Researcher: A tryptophan sits almost at the end of the target's chain, offering its broad ring to a binder. The target is a eukaryotic E2 ubiquitin-conjugating enzyme, and the binder is a 71-residue minibinder.

Target sequence: MSTPARRRLMRDFKRLQEDPPAGVSGAPSENNIMVWNAVIFGPEGTPFEDGTFKLTIEFTEEYPNKPPTVRFISKMFHPNVYADGSICLDILQNRWSPTYDVSSILTSIQSLLDEPNPNSPANSQAAQLYQENKREYEKRVSAIVEQSWCDC

Starting binder: QKTPLEAREAAETEMVELTLRALVSNIEELREDGALDPAARRQRLYERDLRQSFASENEAVRRVALAFYRQ

How do they fit together?

Modeller: Every structure and binding verdict here comes from computation, not measurement. The binder's first helix runs from that tryptophan, Trp149, across the target's strands to its Phe13. The following loop and second helix lie against the target helix carrying Met10, Lys14, Gln17 and Glu18.

Researcher: The first mutant is Asp49Tyr, in the binder's second helix, where the aspartate just grazes the target's Gln17. Does that leave predicted binding better or worse than at the start?

Modeller: Far better, and this becomes the current lead. Tyrosine also only grazes Gln17. Elsewhere, binder Thr19 gains contact with Gln17 and binder Asn26 with the target's Met10, while binder Arg48 loses its hydrogen bond to Gln17's backbone. Removing a negative charge near the target's Glu18 may help.

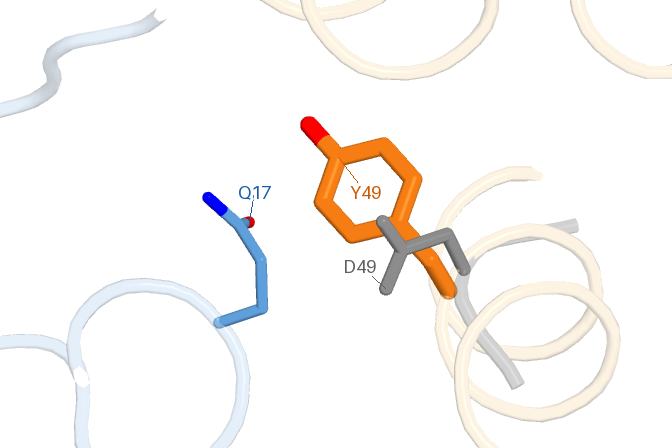
Asp49Tyr beside Gln17, with the old side chain gray, the new one orange and target residues blue. Only one of the repeated predictions is pictured each time, with dashes for its possible hydrogen bonds; only those that persist from model to model count as bonds in the text.

Researcher: Pro4, early in the binder's first helix, rests on the target's Asp50 and Trp149. Is Pro4Thr predicted to bind more tightly than the current lead?

Modeller: No, more weakly. Threonine keeps both partners, so the contacts alone don't explain it. Proline's rigid ring may suit both the start of a helix and the tryptophan's flat face.

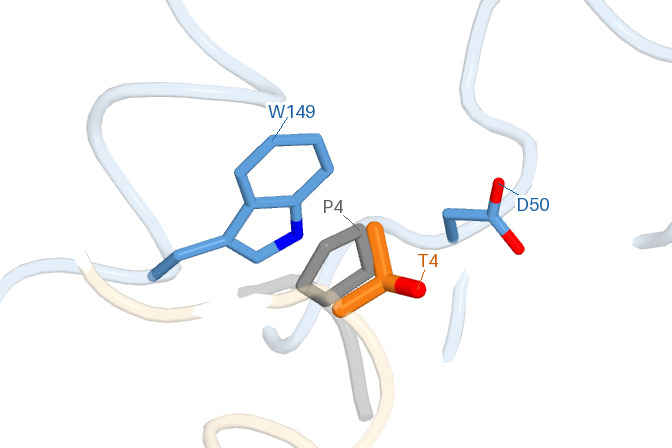
Pro4Thr with the target's Asp50 and Trp149.

Researcher: Leu23, at that helix's other end, packs against the target's Phe13. How would you describe the expected impact of Leu23Tyr?

Modeller: Negative, most likely. Tyrosine hardly reaches Phe13. Its long, rigid ring probably cannot settle where the branched leucine does.

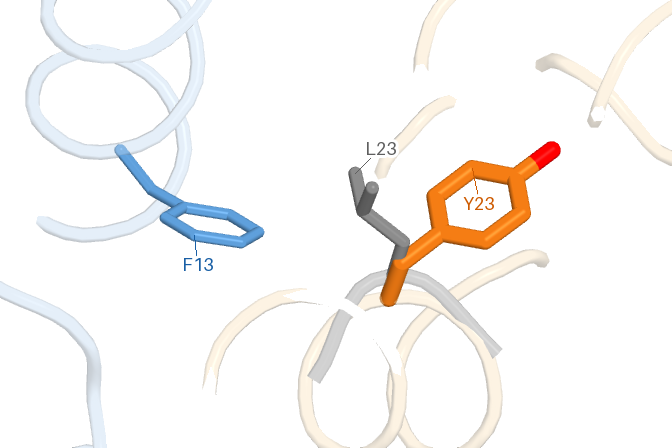
Leu23Tyr with the target's Phe13.

Researcher: Thr19, in the same helix, touches the target's Phe13 and Gln17. True or false: Thr19Lys would favor binding in the model.

Modeller: False; it would strongly disfavor it. Lysine keeps both contacts and adds a hydrogen bond to the target's Ser25, but binder Met15 loses the target's Asn37. A long, charged side chain may crowd this spot, at a cost one hydrogen bond cannot repay.

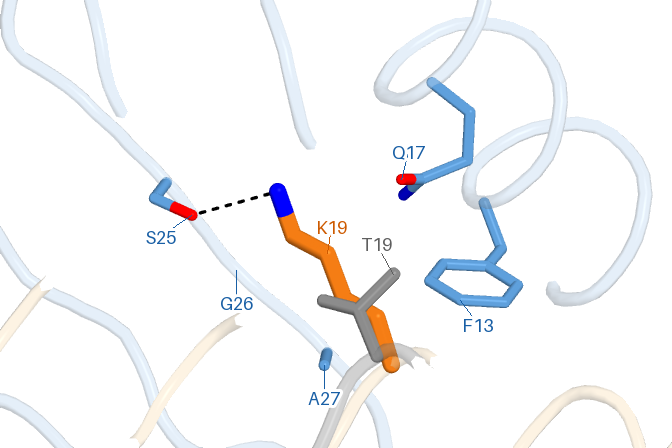
Thr19Lys with the target's Phe13, Gln17, Ser25, Gly26 and Ala27.

Researcher: Arg21, also in the first helix, forms a salt bridge with the target's Glu30. Is Arg21Lys computed to be better or worse?

Modeller: Neither; binding looks about equal, so arginine stays. Lysine preserves the packing and the bridge, suggesting that either positive side chain serves.

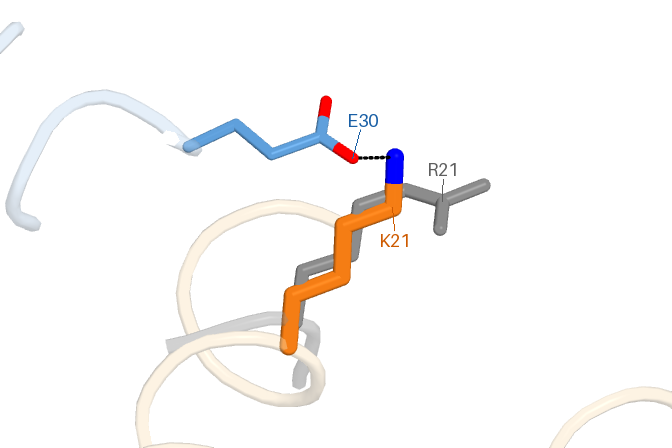
Arg21Lys with the target's Glu30.

Researcher: Leu18, midway along that helix, lies against the target's Asn37. Does the Leu18Asn mutant bind more tightly?

Modeller: No, predicted binding is weaker. Asparagine only brushes the target's Ala27 and Asn37. Although the partner is polar, leucine's hydrocarbon bulk seems to cover this strand surface better.

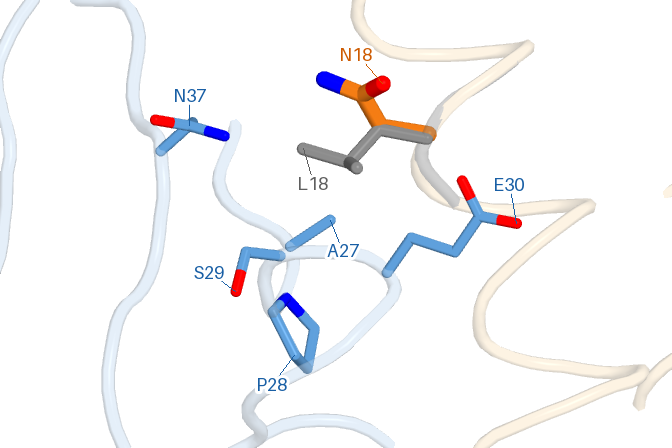
Leu18Asn with the target's Ala27, Pro28, Ser29, Glu30 and Asn37.

Researcher: Arg8, earlier in the helix, leans on the target's Phe41. What impact would Arg8Leu have?

Modeller: Probably negligible, by the prediction, and it isn't kept. Leucine has no lasting target contact, and the binder adopts a different pose. The similar result therefore needn't mean that arginine contributes nothing in the original pose.

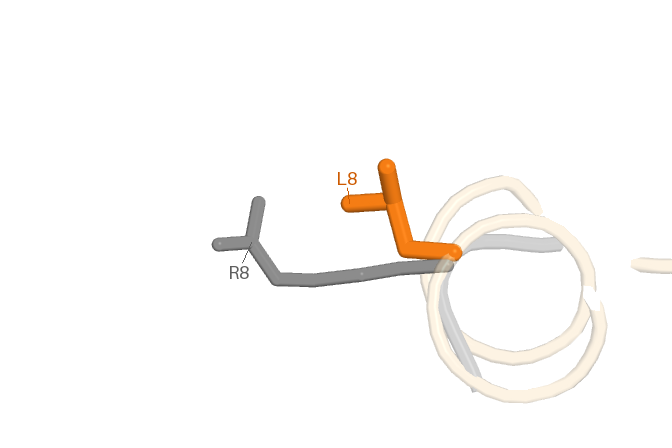
Arg8Leu, with the old binder laid onto the new pose.

Researcher: Back in the second helix, the current lead's Tyr49 grazes the target's Gln17. True or false: Tyr49Met would favor binding.

Modeller: False; modelled binding is about the same, and tyrosine stays. Methionine makes no persistent contact, while binder Arg48 regains its hydrogen bond to Gln17's backbone. The earlier gain thus seems to owe more to losing aspartate than to adding a ring.

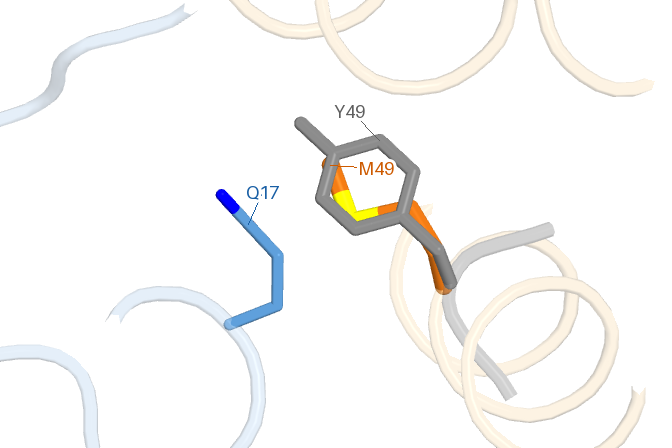
Tyr49Met with the target's Gln17.

Researcher: Arg41, in that same helix, sits close to the target's Lys14, positive beside positive. Does Arg41Trp leave binding better or worse?

Modeller: Neither; the prediction is about level, so arginine remains. Tryptophan packs against Lys14 without the repulsion. That relief may be offset by giving up a charge that can pair with the target's Glu18.

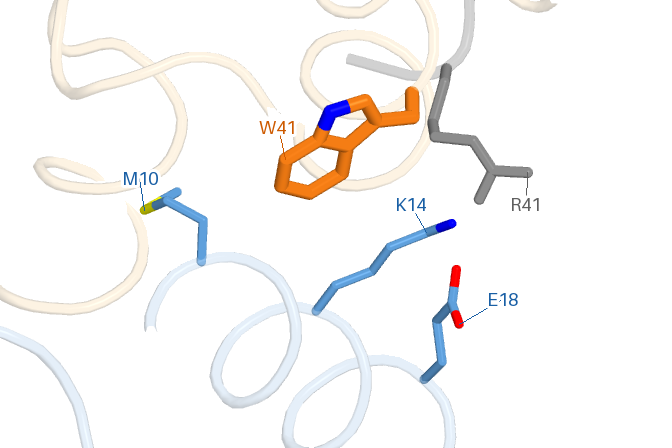
Arg41Trp with the target's Met10, Lys14 and Glu18.

Researcher: Glu12, in the first helix, has only glancing contact with the target's Phe41. Is Glu12Lys expected to bind more tightly?

Modeller: No, much more weakly. Lysine does pack against Phe41, but binder Met15 loses the target's Asn37. Those changes hardly explain so large a drop. Reversing the charge beside the binder's own Arg8 might unsettle the helix.

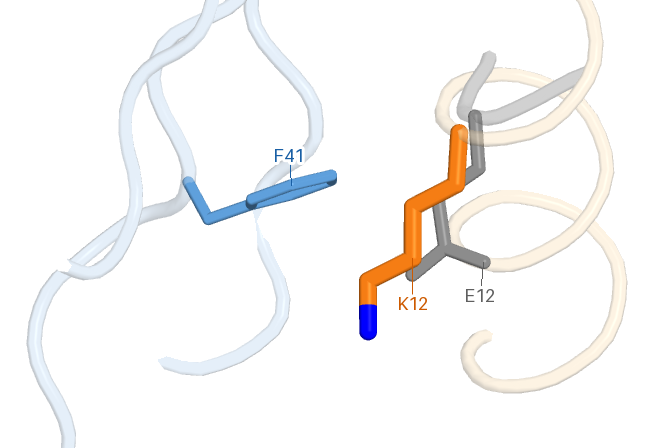
Glu12Lys with the target's Phe41.

Researcher: Glu59, in the binder's third helix, has no regular partner on the target. How would you rate Glu59Ala?

Modeller: Its predicted effect is negligible, and it isn't carried forward. Alanine has no partner either, as fits a position outside the interface.

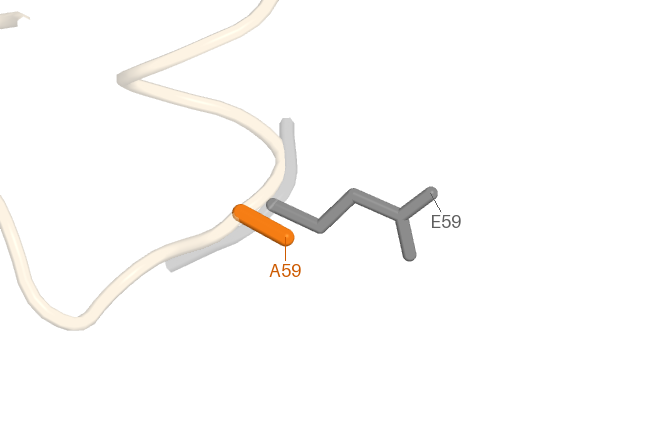
Glu59Ala, with no target residue near enough to draw.

Researcher: Return to binder Leu23, against the target's Phe13. True or false: Leu23Thr would favor binding.

Modeller: False; it is predicted to disfavor it. Threonine trades Phe13 for a hydrogen bond to the target's Gln17. Binder Met15 also loses the target's Asn37, and binder Leu30 its Met10. Threonine is probably too short and polar to replace leucine's packing.

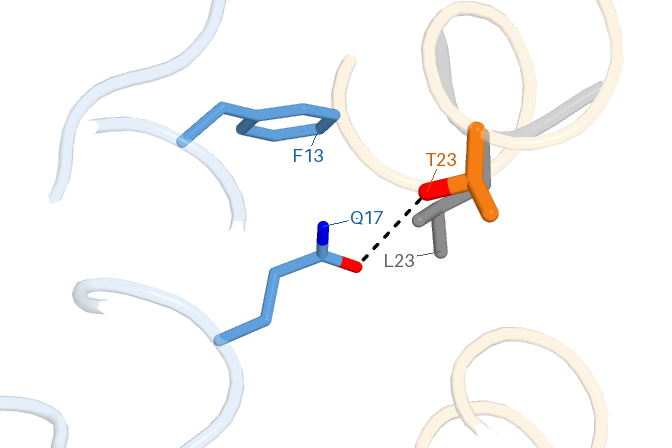
Leu23Thr with the target's Phe13 and Gln17.

Researcher: Binder Arg8 still rests on the target's Phe41. Is Arg8Glu better or worse than the current lead?

Modeller: Far worse in the prediction. No reliable pose emerges, so there are no new contacts to read. Since neutral leucine is tolerated, the negative charge is the likely trouble, perhaps through repulsion from the target's Asp50.

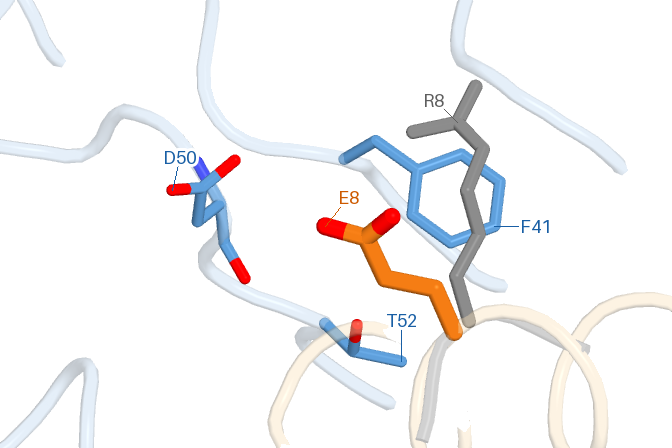
Arg8Glu laid onto the earlier pose, with the target's Phe41, Asp50 and Thr52.

Researcher: With Leu23Glu, the binder again changes the leucine that packs against the target's Phe13. Does it bind more tightly?

Modeller: No, computed binding is much weaker. Glutamate touches Phe13 and hydrogen-bonds to the target's Gln17, while binder Met15 loses the target's Asn37. Partly burying a charge beside an aromatic ring is probably costly. All three replacements suggest that this spot prefers leucine's shape and nonpolar character.

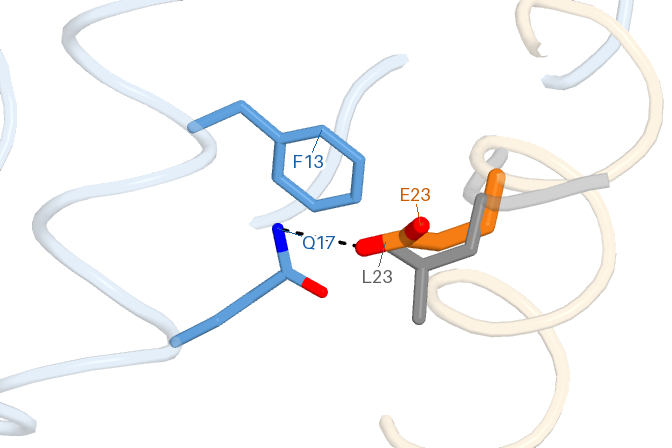
Leu23Glu with the target's Phe13 and Gln17.

Researcher: Ile27, in the loop after the binder's first helix, has no stable target contact. What is the impact of Ile27Val?

Modeller: Positive, most likely: predicted binding improves, and this becomes the current lead. Valine has no target partner either, but binder Asn26 and Glu29 both gain contact with the target's Ile33, and Glu29 with its Ser2. Trimming one carbon may let the loop settle closer.

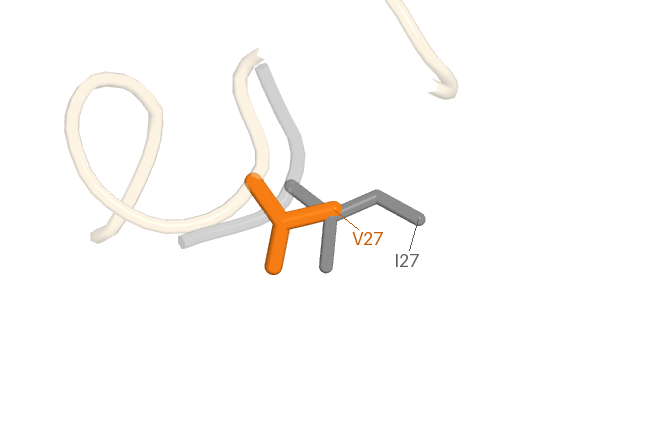
Ile27Val, with no target residue near enough to draw.

Researcher: Glu32, in that loop, forms a salt bridge with the target's Lys14. True or false: Glu32Lys would favor binding.

Modeller: False; the model strongly disfavors it. Lysine holds no target contact. Binder Arg21 loses its bridge to the target's Glu30, and binder Asn26 and Glu29 lose the target's Ile33 and Ser2, respectively. New contacts from binder Ala11 to target Phe41 and binder Arg48 to target Glu18 don't compensate. Turning attraction into repulsion probably displaces the loop.

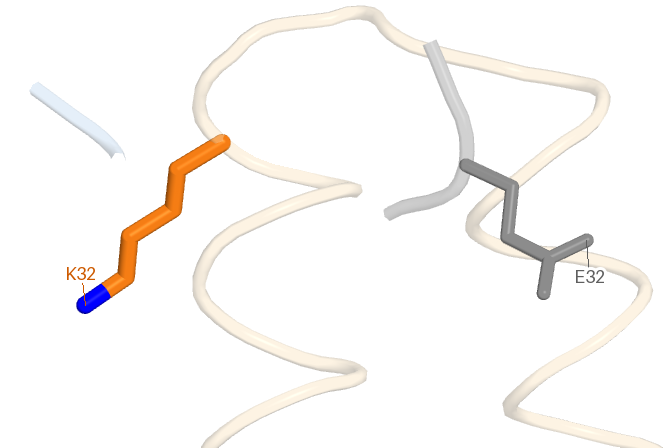
Glu32Lys, with the old binder laid onto the new pose.

Researcher: Glu29, in the same loop, packs against the target's Ser2, Met10 and Ile33. Does Glu29Ile leave binding better or worse?

Modeller: Far worse, as predicted here. Isoleucine contacts the target's Phe13 instead. Binder Ala11 gains the target's Phe41, but binder Asn26 loses its Ile33, and binder Leu30 loses both Met10 and a backbone hydrogen bond to Lys14. The branched, nonpolar side chain seems to pull the loop out of position.

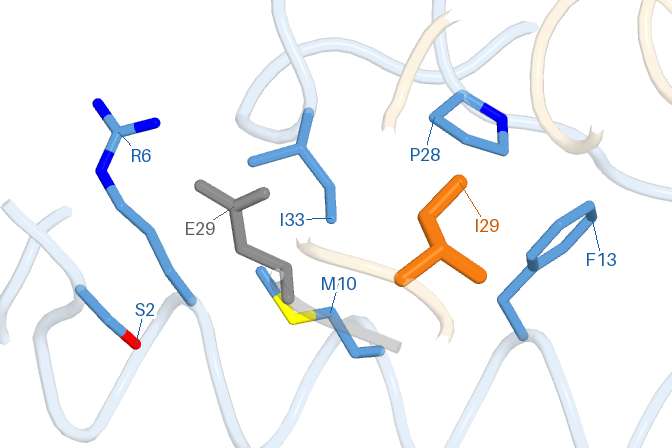
Glu29Ile with the target's Ser2, Arg6, Met10, Phe13, Pro28 and Ile33.

Researcher: Which design comes out best overall?

Modeller: The one carrying Asp49Tyr and Ile27Val. It is predicted to bind far better than the start, with a confidently modelled interface.

Final binder: QKTPLEAREAAETEMVELTLRALVSNVEELREDGALDPAARRQRLYERYLRQSFASENEAVRRVALAFYRQ

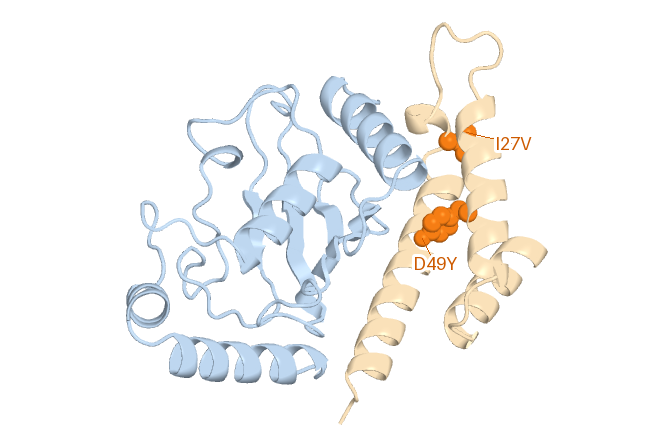
The final complex, with the target pale blue, the binder pale orange and the side chains changed from the start as orange spheres.

Researcher: So what does this target want from a binder?

Modeller: The predictions favor close, mostly nonpolar packing along the first helix: binder Pro4 on the target's Trp149, Leu18 on its Asn37, and a compact Thr19 and aliphatic Leu23 on its Phe13. Binder Met15 spans the strands, though no substitution tests it. In the loop they favor valine at 27, glutamate at 29 against the target's Met10 and Ile33, and glutamate at 32 facing its Lys14. Binder position 21 accepts either arginine or lysine opposite the target's Glu30, and 49 prefers uncharged tyrosine or methionine to aspartate.

They argue against glutamate at binder positions 8 and 23, lysine at 12, 19 and 32, and isoleucine at 29. They also discourage trading snug packing for a hydrogen bond: each mutant that adds one from position 19 or 23 is predicted to bind more weakly.